# Tuning a minibinder against a bacterial polyketide cyclase

The target is a bacterial polyketide cyclase, or possibly one domain of it, and the binder is a 66-residue miniprotein.

Target sequence: MAEYRLLTIWRIEAPLEEVYAAIRDSLRWPEWWPGVRNVEQVAPGDTDGINSVWRYSWQGPLPYRVAFEVCATRIEKLVAIEGTARGDLEGIGRWHFSRQDAVSVISCEWHVRSTRWWMNLIAPLARPMFIRNHALVMAQGGEGLARRLGALLVGQEHIDLMAATVPRAAKV

Starting binder: MNDLTVTVDVLSVDEEDRSVTIRLTMEDEDGNVVSEDAVIYNDDDEDDLRYKARELYLRALRRLLQ

The site is a largely hydrophobic, helical stretch of the target, including W117, W118, L121, I122, P124, L125, A126 and M129. It is bordered by the positive charges of R116 and R132 and by a loop carrying P63 and Y64. The binder faced it with three strands, their loops and a helix.

All structures and effects on binding here were computed, not measured. Each mutant was compared with the reference, the best design up to that point, and every change is in the binder.

## V6L+N42K

With V6L+N42K, the modelled interface improved. The longer leucine on the first strand just reached target L125, which valine had not. Loop residue K42 lay against target W117 as asparagine had, and lysine's long, positively tipped chain may suit that aromatic ring. Binder E15 and R18 lost their contacts with W117, and A53 left L125. Neither change can be credited alone, and both entered the reference.

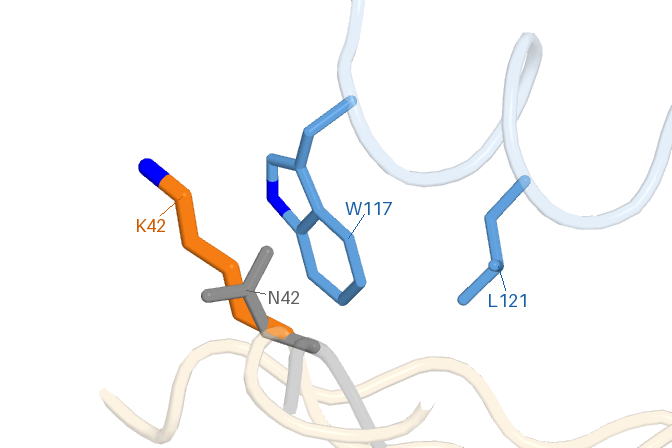
N42K beside target W117 and L121, with the old side chain gray, the new one orange and target residues blue. Here and below, any dashes link polar atoms that lie close in one sampled model; the text follows the consensus of the predictions, so the two can differ.

## E46H

E46H made no real difference to the prediction. In the binder's helix, glutamate had rested on target P124, whereas histidine found no lasting partner. Elsewhere, binder E15 and A53 regained their contacts while V8 lost target L125, perhaps an even trade. The reference stayed.

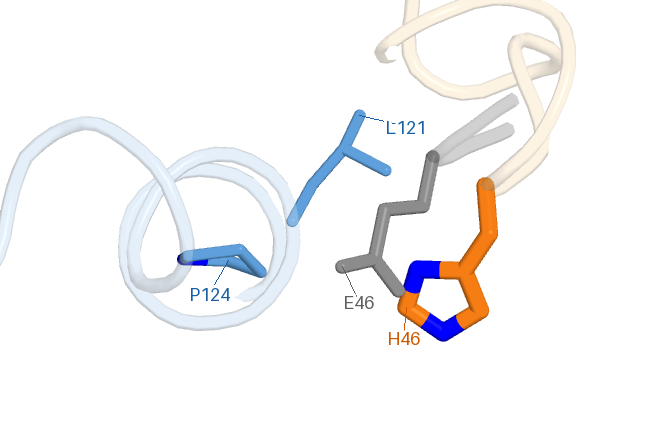
E46H with target L121 and P124.

## V13I+I22P+E46D+L49N

V13I+I22P+E46D+L49N was predicted to bind worse. I13 kept target W118 and P22 still grazed I122, but the shorter D46 lost P124. In the helix, N49 met L121 instead of I122 and L125, and the binder shifted. Plausible costs are the polar asparagine on a greasy surface and the proline, which lacks the backbone NH used in strand pairing.

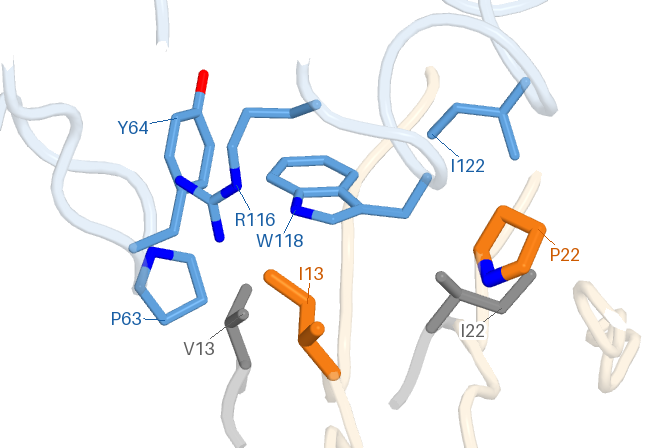
V13I and I22P with target P63, Y64, R116, W118 and I122.

## E46H+R50K

E46H+R50K came out level in the prediction and was not kept. Histidine again gave up target P124. Helix position 50 made no consistent contact as arginine or lysine, so that swap preserved a charge with no evident role at the interface.

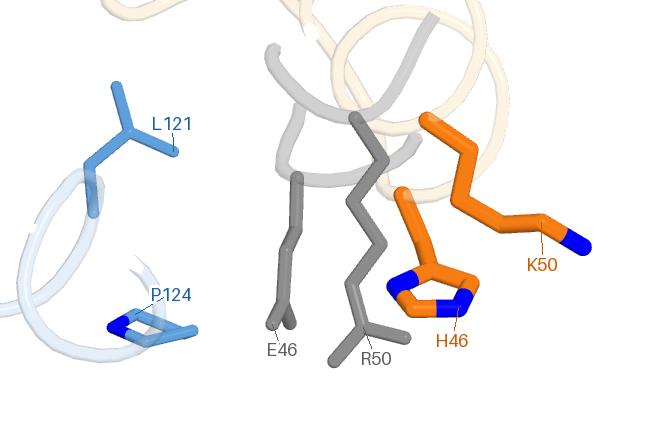
E46H and R50K with target L121 and P124.

## V8Y+I22M+K42W+R50F

The modelled interface deteriorated sharply with V8Y+I22M+K42W+R50F. The binder could no longer be placed reliably, leaving only the old contacts as clues. V8 had nestled against target L125 and A126, where tyrosine may be too large. Yet I22 near I122, K42 on W117 and the noncontacting R50 changed too, so the cause is unresolved.

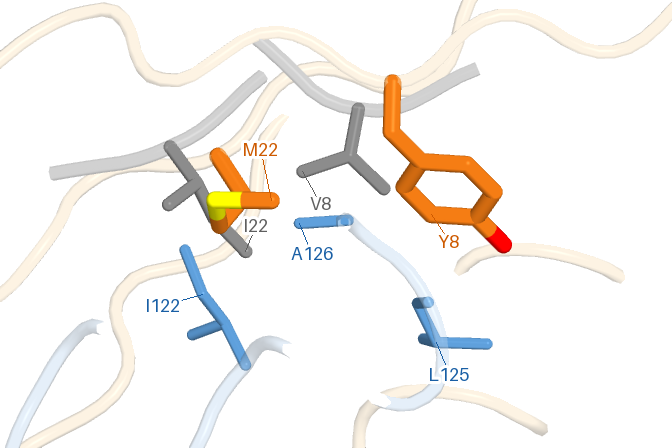
V8Y and I22M, laid onto the earlier design's pose, with target I122, L125 and A126.

## S12G+K42E+D45Q+L49E

S12G+K42E+D45Q+L49E came out behind in the prediction. G12 still brushed target P63 and E42 stayed on W117, while Q45 lost a faint touch on L121. E49 traded I122 and L125 for L121, as asparagine had, again suggesting that this patch prefers a hydrophobic partner. Added contacts with the target's tryptophans from binder V10, E15 and R18 did not compensate.

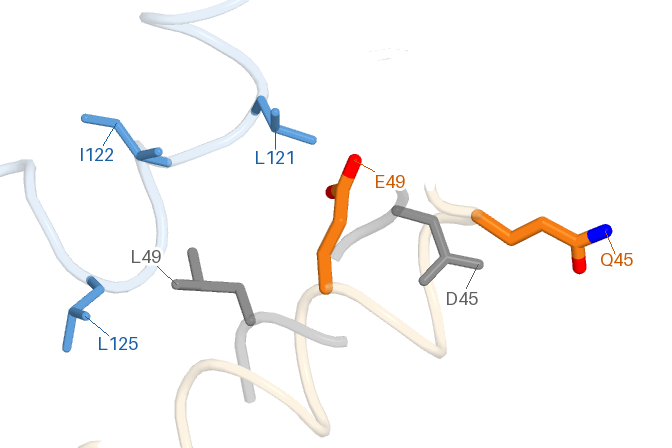
L49E and D45Q with target L121, I122 and L125.

## V10A

V10A was predicted to bind about as well as the reference, which stayed. The smaller side chain on the first strand kept target M129 but lost P63. The binder settled differently, with E15 hydrogen-bonding to target W117, V20 meeting I122 and A53 meeting L125, which may have offset the loss.

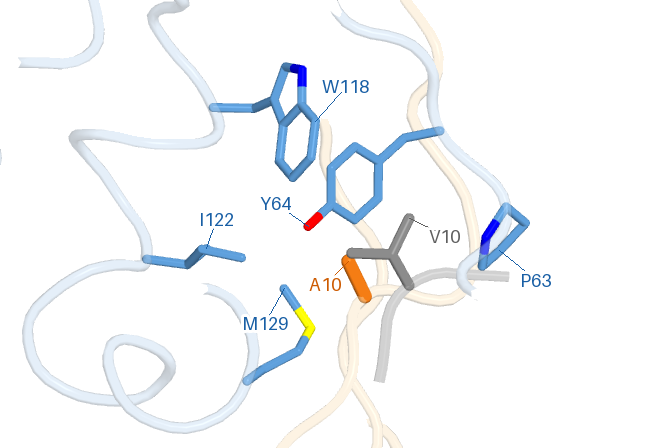
V10A with target P63, Y64, W118, I122 and M129.

## I22L

Expected affinity held steady with I22L. On the second strand, leucine made fuller contact with target I122 than isoleucine had. Either hydrophobic shape seemed acceptable, and I22 was retained.

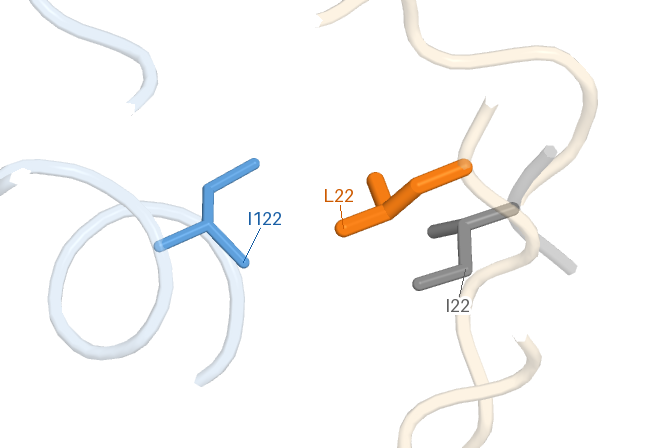
I22L with target I122.

## E15R+K42E

E15R+K42E was expected to reduce affinity greatly, and no dependable binding arrangement emerged. Loop residue E15 had formed a salt bridge with target R116, so arginine would set like charges together. K42E altered the partner of target W117, but had appeared earlier in a mutant that still docked, making the reversal at 15 the likelier culprit.

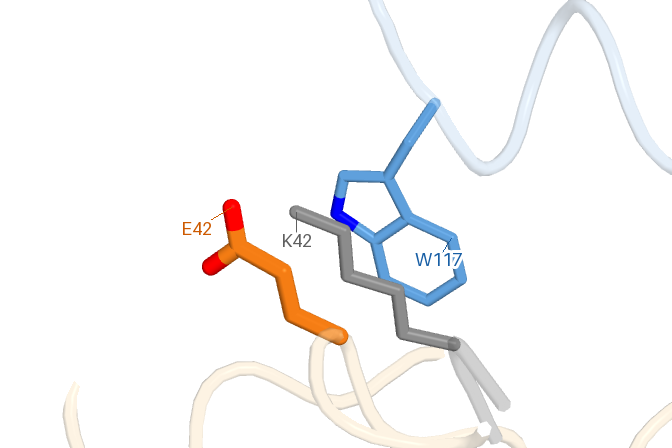
K42E with target W117.

## E15A+L49I

E15A+L49I fell far behind in the prediction, with the binder's placement uncertain. Alanine could not keep the salt bridge to target R116, again pointing to a need for the acid. However, isoleucine branches closer to the backbone than leucine and may also have fitted poorly against target I122 and L125.

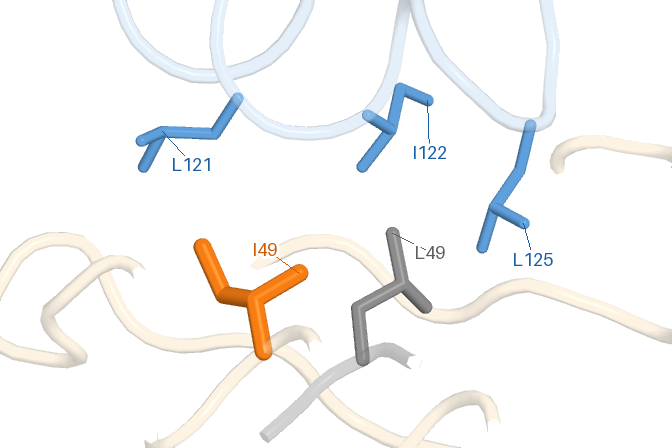
L49I with target L121, I122 and L125.

## V20Y+K42E

V20Y+K42E was predicted to bind much worse and yielded no trustworthy complex. From the second strand, V20 had sat against target W118, where a tyrosine ring may not fit. The effect cannot be separated from reversing the binder's charge beside target W117.

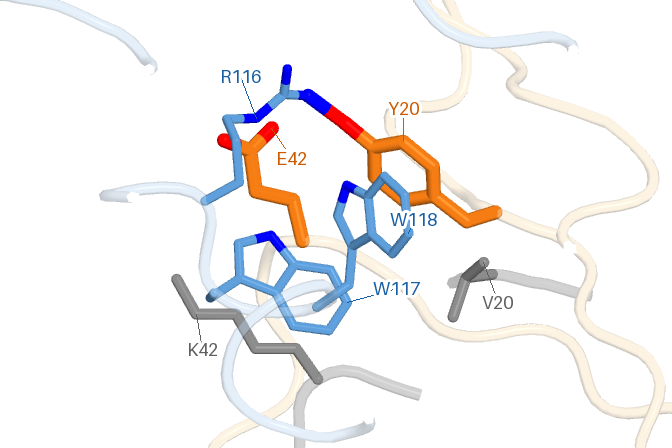
V20Y and K42E with target R116, W117 and W118.

## V13S

With V13S alone, the modelled interface deteriorated severely, and no convincing docking remained. V13, on the first strand, had pressed against target W118. Small, polar serine would cover little of that ring, whereas isoleucine had kept the contact earlier. This is the clearest evidence that a single position needs hydrophobic bulk.

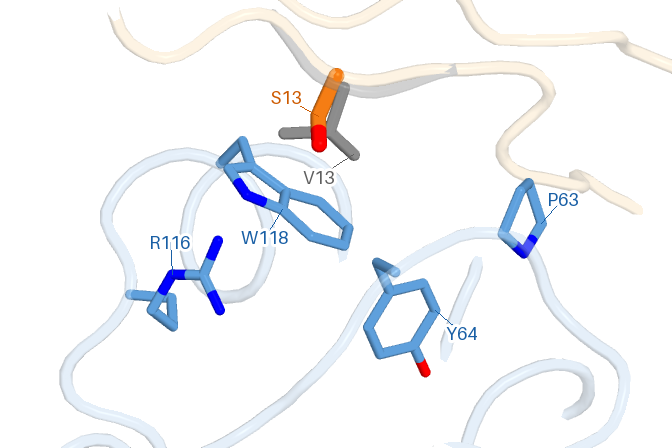
V13S with target P63, Y64, R116 and W118.

## L6Y+V8I+V20A+K42S

L6Y+V8I+V20A+K42S came out far behind in the prediction and could not be positioned with confidence. It enlarged the side chains facing target L125 and A126 while shrinking those on W118 and W117. Crowding at one end, lost coverage at the other, or both could be responsible.

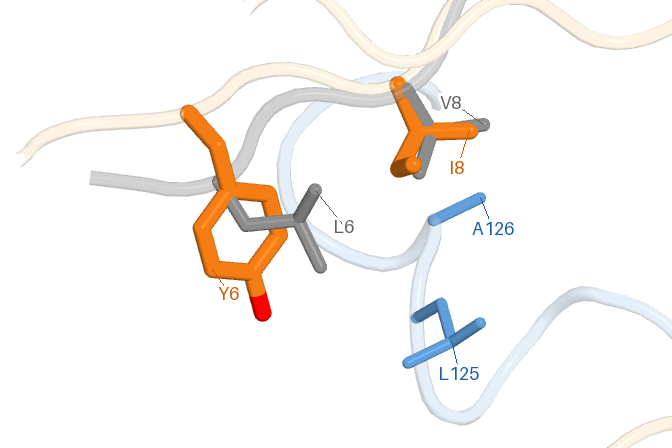
V8I and L6Y with target L125 and A126.

## S19E

S19E was expected to enhance affinity and joined the reference. On the second strand, glutamate only skimmed target W117, just as serine had. Elsewhere, binder V13 gained target Y64 and V20 gained W117. The benefit may therefore have been indirect, through slightly better seating of these valines.

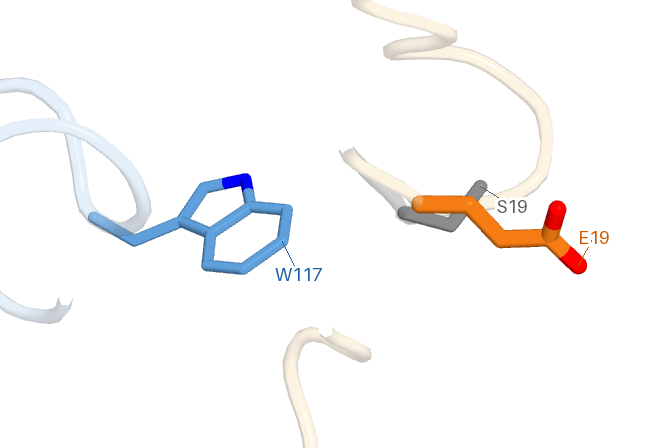
S19E with target W117.

## E46H in the presence of E19

On this background, E46H came out ahead in the prediction and was carried forward. Glutamate had been only marginally in contact with target L121, and histidine had no stable partner. Binder V8 and I22 gained target I122, and D9 gained M129, while L49 lost L125. Position 46's own contacts do not explain why a previously neutral change now helped.

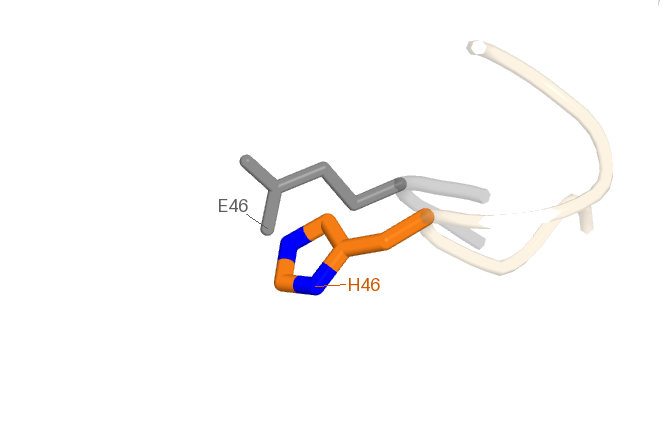
E46H, with the old binder laid onto the new pose and no target residue close enough to draw.

## T5W+R18V+E27D+K42W

The modelled interface deteriorated heavily with T5W+R18V+E27D+K42W. Two previously unengaged strand positions caught the target's C-terminal tail: W5 lay along A169, A170 and K171, and D27 formed a salt bridge with R168. V18 and W42 stayed by target W117, but binder D9, I22 and L49 lost M129, I122 and L121, respectively. A probably flexible tail seems a poor substitute for the helical patch.

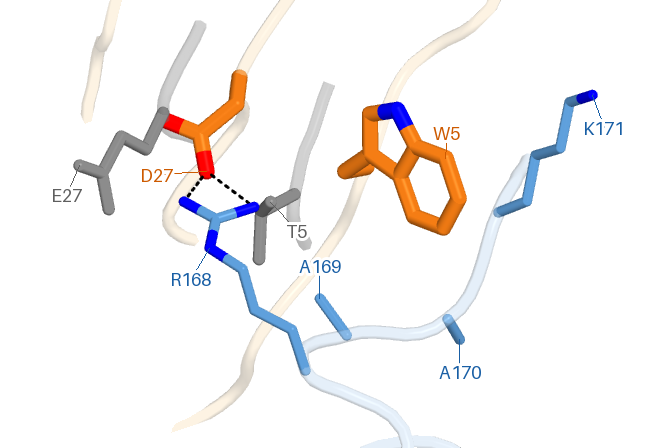
T5W and E27D with target R168, A169, A170 and K171.

## T7E+A38V+I40L+D45T

T7E+A38V+I40L+D45T was predicted to bind better and became the reference. On the first strand, E7 exchanged threonine's slight touch on target L125 for a salt bridge with R132. On the third, L40 moved from target W117 to L121, while V38, like alanine, stayed clear of the target. Loop residue T45 newly brushed L121.

As the binder repositioned, L6 settled onto target L125, and E15 gained a salt bridge with R116 and a hydrogen bond to W118. Binder V8, D9 and V10 lost I122, M129 and W118, respectively. No single change was isolated as the cause.

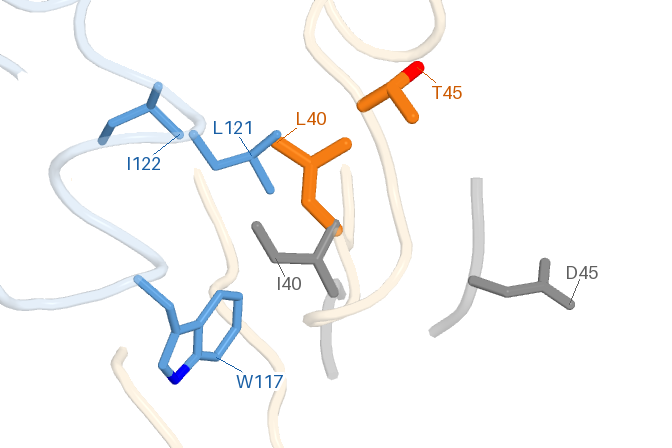
I40L and D45T with target W117, L121 and I122.

## E7Q

E7Q left predicted binding essentially unchanged, so E7 stayed. Neutral glutamine lost the salt bridge to target R132, which suggests that this pairing was not the main source of the preceding gain.

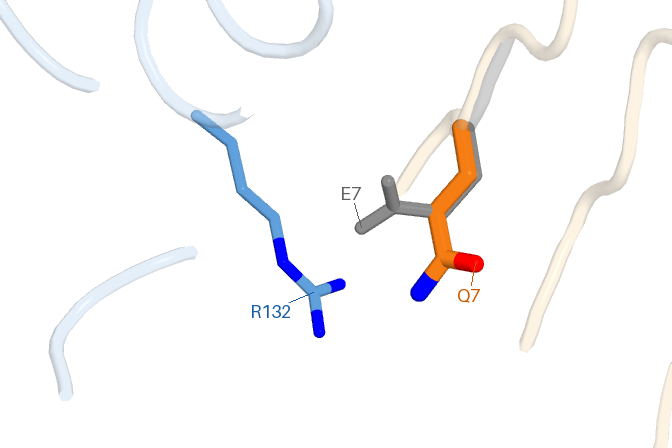
E7Q with target R132.

## R18F

The modelled interface neither improved nor deteriorated with R18F, and the change was not adopted. On the second strand, phenylalanine lay against target W117, which arginine had only skirted. The extra aromatic contact brought no evident benefit.

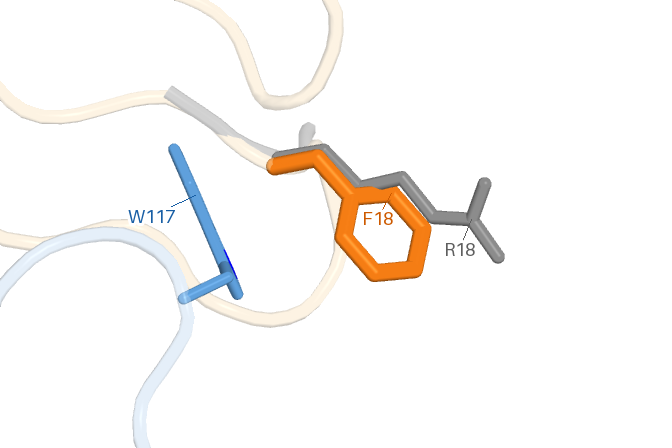
R18F with target W117.

## The resulting design

The best design carried V6L+T7E+S19E+A38V+I40L+N42K+D45T+E46H. It was predicted to bind far better than the starting binder, with a confidently modelled interface.

Final binder: MNDLTLEVDVLSVDEEDREVTIRLTMEDEDGNVVSEDVVLYKDDTHDDLRYKARELYLRALRRLLQ

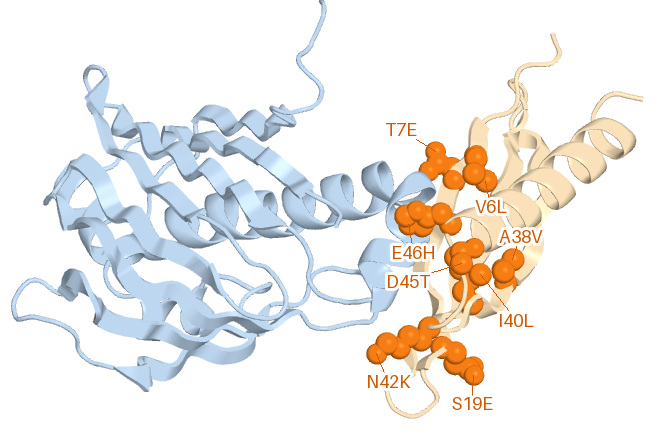
The whole final complex, with the target pale blue, the binder pale orange and side chains that differ from the start as orange spheres.

## What this target wants

The predictions favor modestly sized aliphatic side chains along the target's hydrophobic helical surface. Binder V13 and V20 cover target W118, with the strongest evidence for V13. Binder L6, V8, I22, L40 and L49 cover target L121, I122, L125 and A126, and V10 meets P63 and M129. Position 10 tolerated alanine, and position 22 leucine.

Around that core, they favor an acid at binder position 15 facing target R116, and K42 against W117. The bridge from binder E7 to target R132 appears optional. Binder E19 helped, probably indirectly, and H46 helped only once E19 was present. In the final model, H46 contacted target L121 and P124 and hydrogen-bonded to the backbone of N120.

The predictions argue against serine at binder position 13. On less direct evidence from combined changes, they also disfavor losing the acid at 15, polar residues at 49, proline at 22, large aromatics at 6, 8, 20 or 42, and trading the helical patch for the target's tail.